# Editing a helical minibinder against a Bifidobacterium nucleotidyltransferase

The target, a nucleotidyltransferase family protein from Bifidobacterium: MTIKLDNGKLASIVKQYGVAELYVFGSVARDEALPDSDVDLLYRLKPGATLGMLSRQQLIDDLQHLFGREVSLLSYDSLIRHAQKSRASRMFLEHITPDLIRIV

The starting minibinder, 65 residues long: NREFRTFLRWKAEALRDFRRMAAAIEAAGEGASEEERDDFRETLAELTTLFRYFLDRHLRALRAQ

In silico complex, binder last:
């Protein structure tokens, strides 16, 4: 299942939180999603921006409303940093990187 | 099957990393900075997603048998 959205609305929502880039991965990116599959997302913040725990949850809620699906939201920069010191994070990053699709 | 062995290795690495990080947070206790706590929470989110990802692949591999 491919998610088709108004990219302008999506971009305006995530940029309110300081998000510069948004990617999809997982089953949606591979066009293998089931009707109730989670939408797996990676974000990057603008330089100097921060996203606290409360704001992150609010962003997740907004995205879940927009997509009509459960959303997993991960920081791309954090995953890259963790992959330098964690074999599990590195394996995860290596596995999803070929599937990443930028949607913002 | 090679995909199943790769999945088992990933699961083992993820569990090892989870245990290591959980022990580190417990050892730091109230001494961990807010930045360290946020980083640990982000790492936990990554591992939770990784476990779901591995479960999906594992279930697919079992059904293919």
């Amino acid at each position: 299942m491919t998610i088709k959205l108004d990219n302008g609305k999506l971009a305006s929502i995530v940029k309110q939180y300081g998000v510069a880039e948004l990617y999809v991965f997982g089953s949606v990116a591979r066009d293998e999603a089931l009707p109730d599959s989670d939408v797996d997302l990676l974000y990057r913040l603008k330089p100097g921006a921060t996203l606290g725990m409360l704001s992150r949850q609010q962003l997740i809620d907004d995205l879940q409303h927009l997509f009509g699906r459960e959303v997993s939201l991960l920081s791309y920069d954090s995953l890259i940093r963790h992959a330098q010191k964690s074999r599990a994070s590195r394996m995860f990053l290596e596995h999803i990187t070929p599937d990443l699709i930028r949607i913002v | 099957n090679r995909e199943f062995r790769t999945f088992l290795r990933w699961k083992a690495e993820a569990l090892r990393d989870f245990r290591r990080m959980a022990a580190a947070i417990e050892a730091a206790g109230e001494g961990a900075s807010e930045e360290e706590r946020d980083d640990f929470r982000e790492t936990l989110a990554e591992l939770t997603t990784l476990f779901r990802y591995f479960l999906d692949r594992h279930l697919r591999a079992l059904r293919a048998q």

The site on the target is largely helical. It offers hydrophobic side chains, including Leu74, Leu79, Met91 and Phe92, alongside polar and charged ones such as Ser78, Arg81, His82 and Lys85. All structures here are computer models, and every effect on binding is predicted from them, not measured.

## Design 1: What does Leu50→Lys do?

Leu50→Lys is predicted to improve binding. The starting binder has no reliable placement on the target, so there are no old contacts to compare. The new lysine, on the binder's second helix, hydrogen-bonds to target Ser89 and rests against Phe92, a pairing that plausibly suits its polar tip and hydrocarbon stem. This becomes the working design.

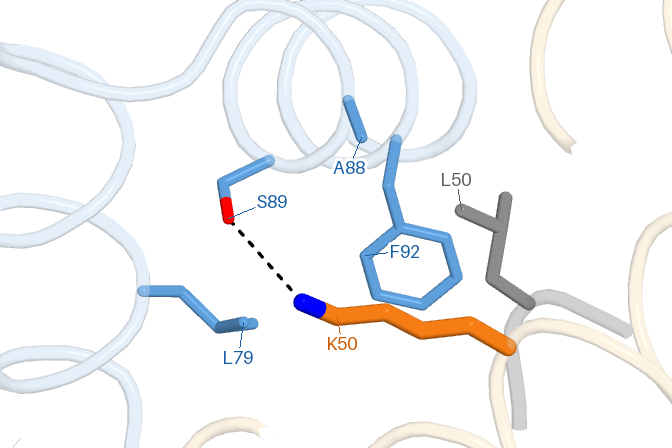
Leu50→Lys near target Ser89 and Phe92, with the old side chain gray, the new one orange and target residues blue. Each close-up shows one of several predicted models, with close polar atoms joined by dashes; a bond that most other predictions lack is treated as absent in the text.

## Design 2: Does Arg16→Gln make a difference?

With Arg16→Gln, predicted binding is essentially unchanged. Neither side chain at this first-helix position keeps a consistent contact with the target, although binder Thr49 now touches target Ser72. Arg16 stays.

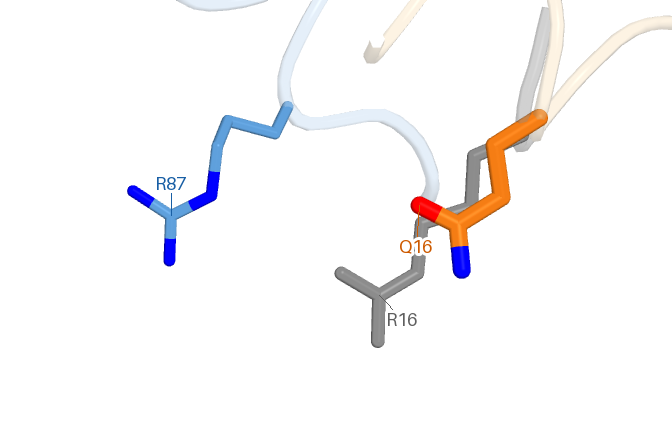
Arg16→Gln, shown with target Arg87.

## Design 3: What about Thr43→Val with Glu46→Ile?

The modelled interaction gets much weaker. In the working design, these second-helix residues both reach the target: Thr43 grazes His82 and Glu46 lies against Leu74. With both made nonpolar, the binder can no longer be placed with confidence. Neither edit can be blamed alone, and both are dropped.

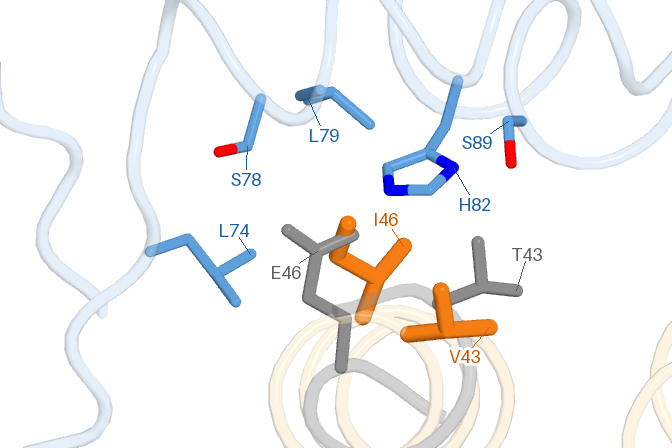
Thr43→Val and Glu46→Ile beside target Leu74, Leu79 and His82.

## Design 4: How do Asp17→Lys and Lys50→Tyr fare?

Together they are predicted to impair binding severely. Binder Asp17, on the first helix, had hydrogen-bonded to target Ser86, while Lys50 met Ser89 and Phe92. Afterward there is no dependable binding position. The charge reversal, the bulky ring or both could be responsible, and neither is kept.

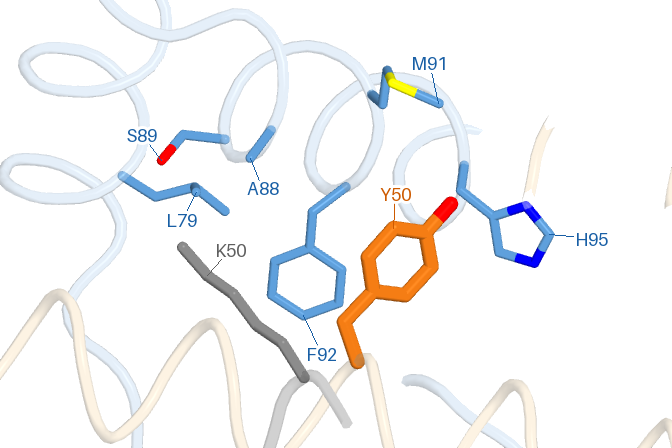
Lys50→Tyr among target Ser89, Met91 and Phe92.

## Design 5: What happens with Lys50→Ala?

The modelled interaction gets much stronger. Alanine gives up the hydrogen bond to target Ser89 but still touches Phe92. Binder Glu46, one turn away, takes over Ser89 and trades its contact with target Leu74 for Leu79 and Phe92. A small residue at 50 may let the helix settle more snugly, so that its neighbour benefits. Ala50 joins the working design.

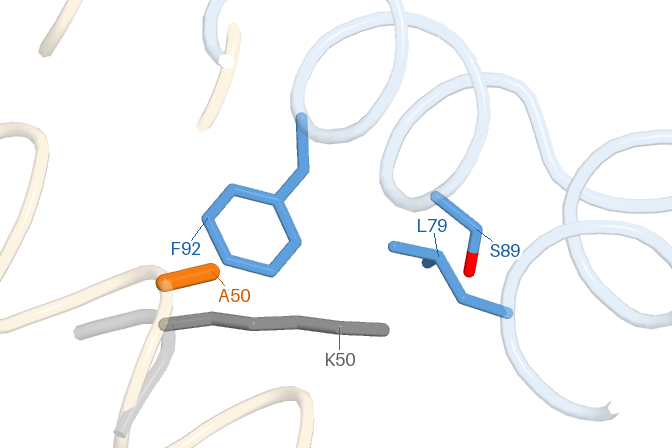
Lys50→Ala with target Leu79, Ser89 and Phe92.

## Design 6: How does Tyr53→Val change things?

Tyr53→Val is predicted to impair binding. From the second helix, tyrosine reaches target Gly26, Phe92, His95 and Ile96, and hydrogen-bonds to the His95 backbone. Valine retains only Phe92, apparently too short to span this patch. Binder Arg57 picks up His95, but binder Glu42 loses its polar links to target Ser78 and Arg81. Tyr53 stays.

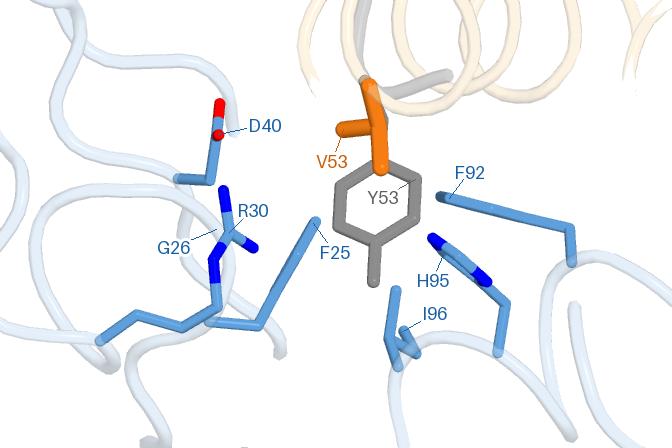
Tyr53→Val amid target Gly26, Phe92, His95 and Ile96.

## Design 7: What do Asp39→Glu and Glu46→His do together?

The pair is predicted to improve binding. On the second helix, Glu39 preserves aspartate's salt bridge to target Arg81 and hydrogen bond to His82, and adds a bridge to Lys85, plausibly through its extra length. His46 gives up glutamate's hydrogen bonds to target His82 and Ser89 and its Phe92 contact, nestling against Leu74, Ser78, Leu79 and His82. Either edit could supply the gain, and both are carried forward.

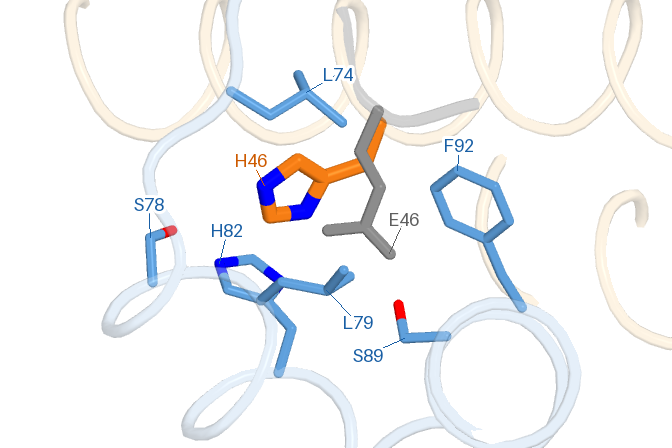
Glu46→His next to target Leu74, Ser78, Leu79 and His82.

## Design 8: What about Thr6→Ile with Trp10→Tyr?

The modelled interaction holds about level. On the first helix, Ile6 touches target His95 as threonine did. Tyr10 keeps tryptophan's contacts with target Ala88 and Met91 but lacks its hydrogen bond to the Ala88 backbone. Neither edit is adopted.

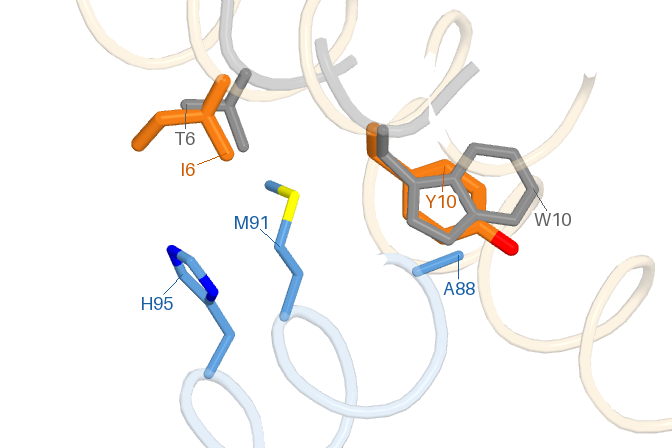
Thr6→Ile and Trp10→Tyr with target Ala88, Met91 and His95.

## Design 9: What is the effect of Arg41→Phe?

Arg41→Phe is predicted to impair binding sharply. The second-helix arginine leans on target Met53, whereas phenylalanine finds no lasting partner; binder Thr43 meanwhile gains a hydrogen bond to target His82. A flexible chain may reach where a rigid ring cannot, but these contacts hardly explain so large a drop. Arg41 remains.

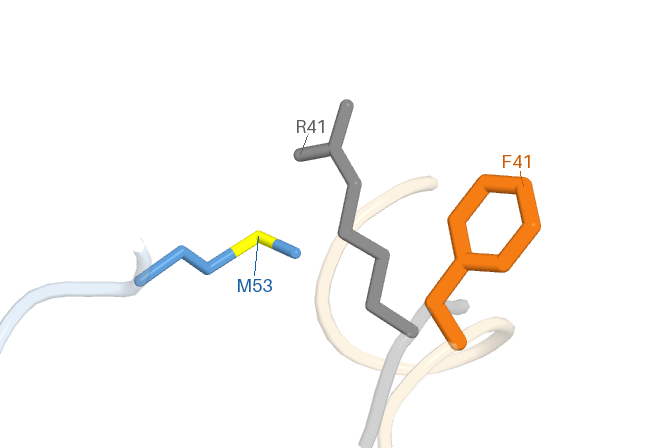
Arg41→Phe, shown with target Met53.

## Design 10: How do Ala50→Val and Arg52→Ala fare?

The modelled interaction gets far weaker, and the binder's placement becomes uncertain. Ala50 had sat against target Phe92, and nearby binder Arg52 had formed salt bridges with target Asp38 and Asp40. Branched valine may crowd the first spot, and alanine cannot pair with the acids, but their shares are unknown. Both edits are discarded.

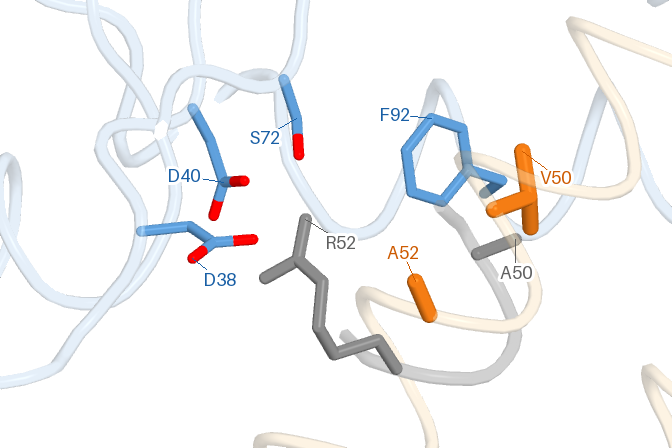
Ala50→Val and Arg52→Ala near target Asp38, Asp40 and Phe92.

## Design 11: What follows from Asp17→Arg and Asp38→Asn?

These binder edits are predicted to impair binding. Position 17 exchanges its hydrogen bond to target Ser86 for a positive charge close to Lys85, a likely repulsion. On the second helix, position 38 loses touch with target Met53. New links from binder Glu13 to target Arg87 and binder Glu42 to target His82 seem not to compensate. The working design keeps both aspartates.

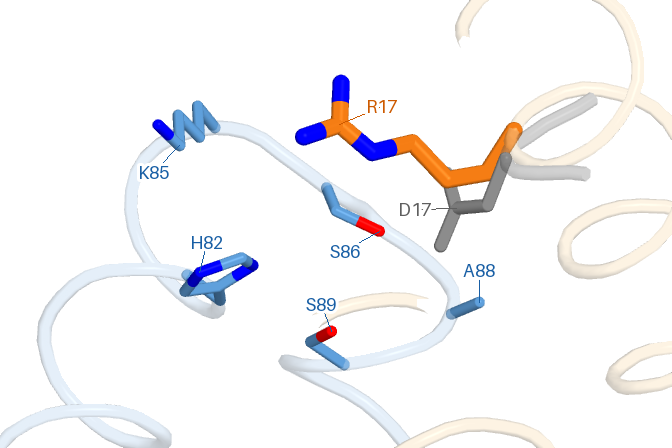
Asp17→Arg beside target Lys85 and Ser86.

## Design 12: Does Glu42→Asp make a difference?

Predicted binding stays about the same. The shorter acid on the second helix still hydrogen-bonds to target Ser78, but loses its packing there and the salt bridge to Arg81. That bridge therefore looks dispensable in this setting. Glu42 is retained.

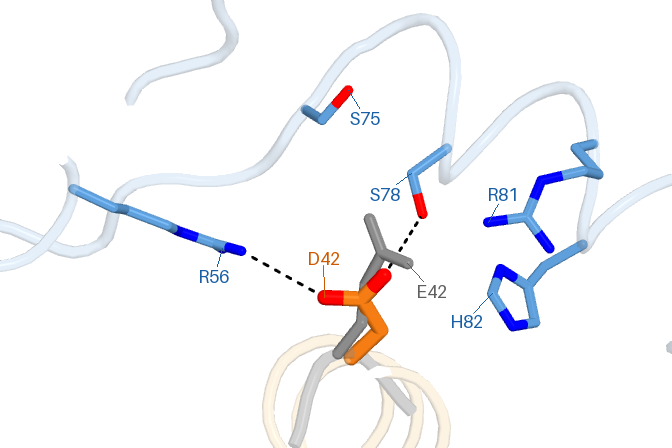
Glu42→Asp with target Ser78, Arg81 and His82.

## Design 13: What about Ala45→Gln with His46→Ile?

The modelled interaction gets stronger. On the second helix, Ala45 only brushed target Arg56 and Leu74, while the longer Gln45 lies against Arg56. Ile46 keeps histidine's contacts with target Leu74, Leu79 and His82, dropping Ser78, and its nonpolar chain should suit the leucines. Among other shifts, binder Arg52 replaces Thr49 as the hydrogen-bond partner of target Ser72.

Both edits enter the working design, with the credit unresolved. Ile46 also appeared in design 3, which suggests that its value depends on the residues accompanying it.

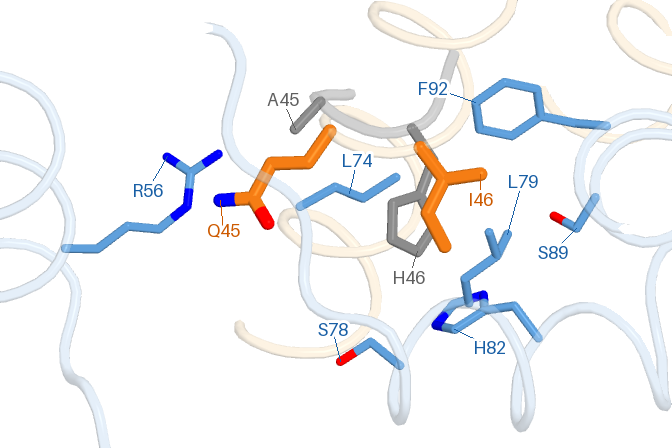
Ala45→Gln and His46→Ile near target Arg56, Leu74, Leu79 and His82.

## Design 14: What do Glu42→Tyr and Ala50→Tyr do?

They are predicted to impair binding heavily, leaving no trustworthy arrangement of the complex. Glu42 had hydrogen-bonded to target Ser78 and His82 and paired with Arg81, while Ala50 touched Phe92. Crowding at 50 would fit the earlier designs, though replacing the acid with a ring may also matter. Neither edit is kept.

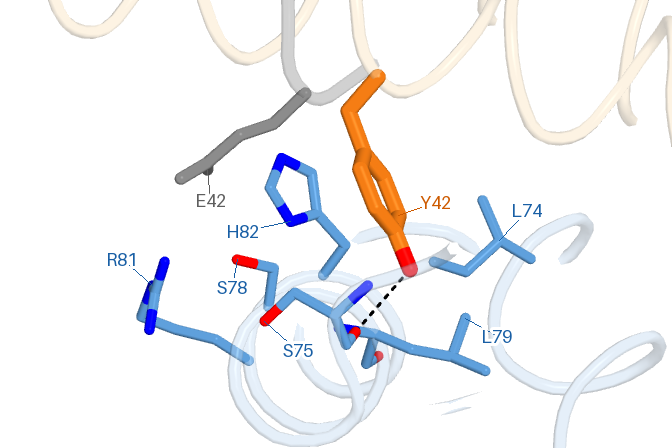
Glu42→Tyr among target Ser78, Arg81 and His82.

## Design 15: How do Arg9→Val and Ile46→Phe fare?

The modelled interaction gets much weaker. On the first helix, Val9 still meets target Met91, and Phe46 keeps isoleucine's partners while adding Ser78, so the direct contacts do not explain it. Elsewhere, binder Thr49 loses target Phe92 and binder Arg52 loses Ser72, although other hydrogen bonds form. The larger ring may nudge the second helix, but losing Arg9 could also contribute. Both edits are dropped.

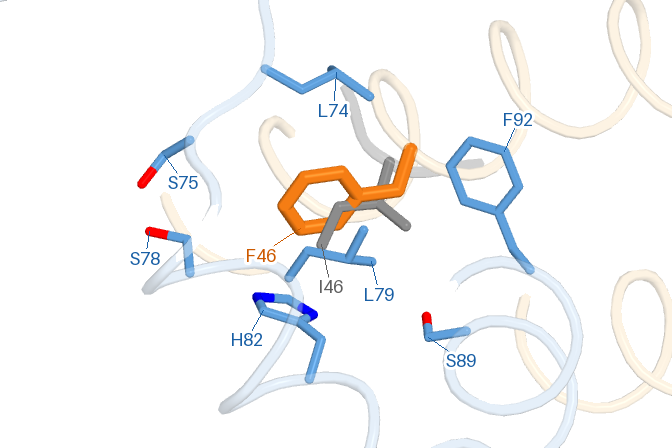
Ile46→Phe beside target Leu74, Ser78, Leu79 and His82.

## Design 16: What does Trp10→Tyr do alone?

Trp10→Tyr is predicted to impair binding. Tyrosine still touches target Ala88, but loses the backbone hydrogen bond and the Met91 contact. Binder Phe54 picks up Met91, while Gln45 and Thr49 lose their packing on target Arg56 and Phe92. In design 8, with Ile6 and an earlier second helix, tyrosine kept Met91, which may be why that pair was neutral. Trp10 stays.

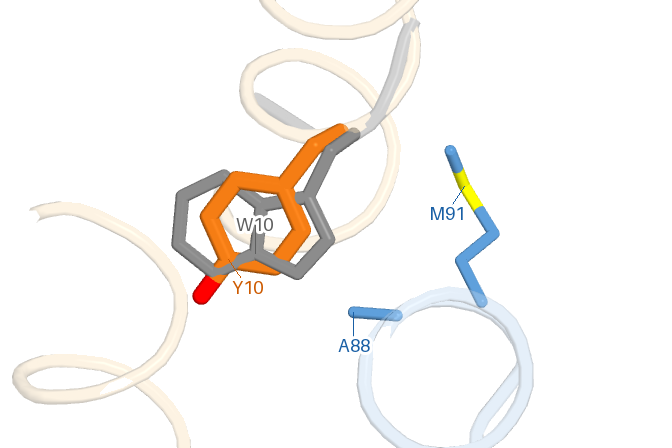
Trp10→Tyr with target Ala88 and Met91.

## What does this target want?

The best is design 13, predicted to bind far better than the start. Its net edits are Asp39→Glu, Ala45→Gln, Glu46→Ile and Leu50→Ala.

Its sequence: NREFRTFLRWKAEALRDFRRMAAAIEAAGEGASEEERDEFRETLQILTTAFRYFLDRHLRALRAQ

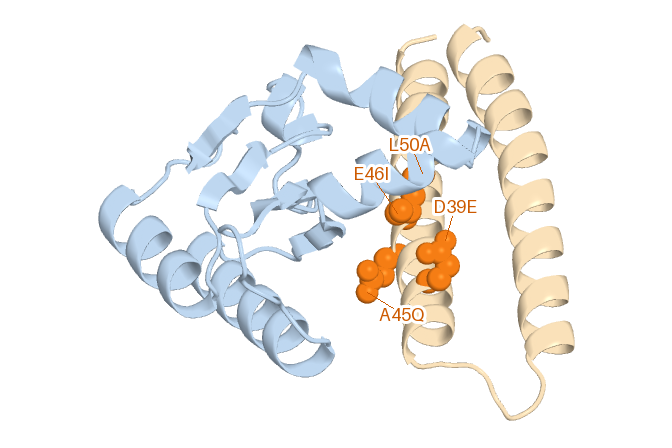
The whole final complex, with the target pale blue, the binder pale orange and side chains that differ from the start as orange spheres.

The predictions favor a second helix whose side chains match the target's hydrophobic surface in size: small Ala50 against Phe92, aromatic Tyr53 reaching Phe25, Phe92, His95 and Ile96, and a medium-sized residue such as Ile46 against Leu74 and Leu79. Around this core, they favor acids at binder positions 39 and 42 facing target Lys85 and Arg81, with either acid tolerated at 42. Longer polar chains complete the face, with binder Arg41 on Met53, Gln45 on Arg56 and Arg52 on Ser72.

On the first helix, the models prefer Trp10 against target Ala88 and Met91, and Asp17 beside Ser86. The clearest things to avoid are valine at 53, phenylalanine at 41 and, in the final setting, tyrosine at 10. Bulk at 50 also looks unfavorable, while a positive charge at 17 and large aromatic rings at 42 or 46 are suspect only from paired edits.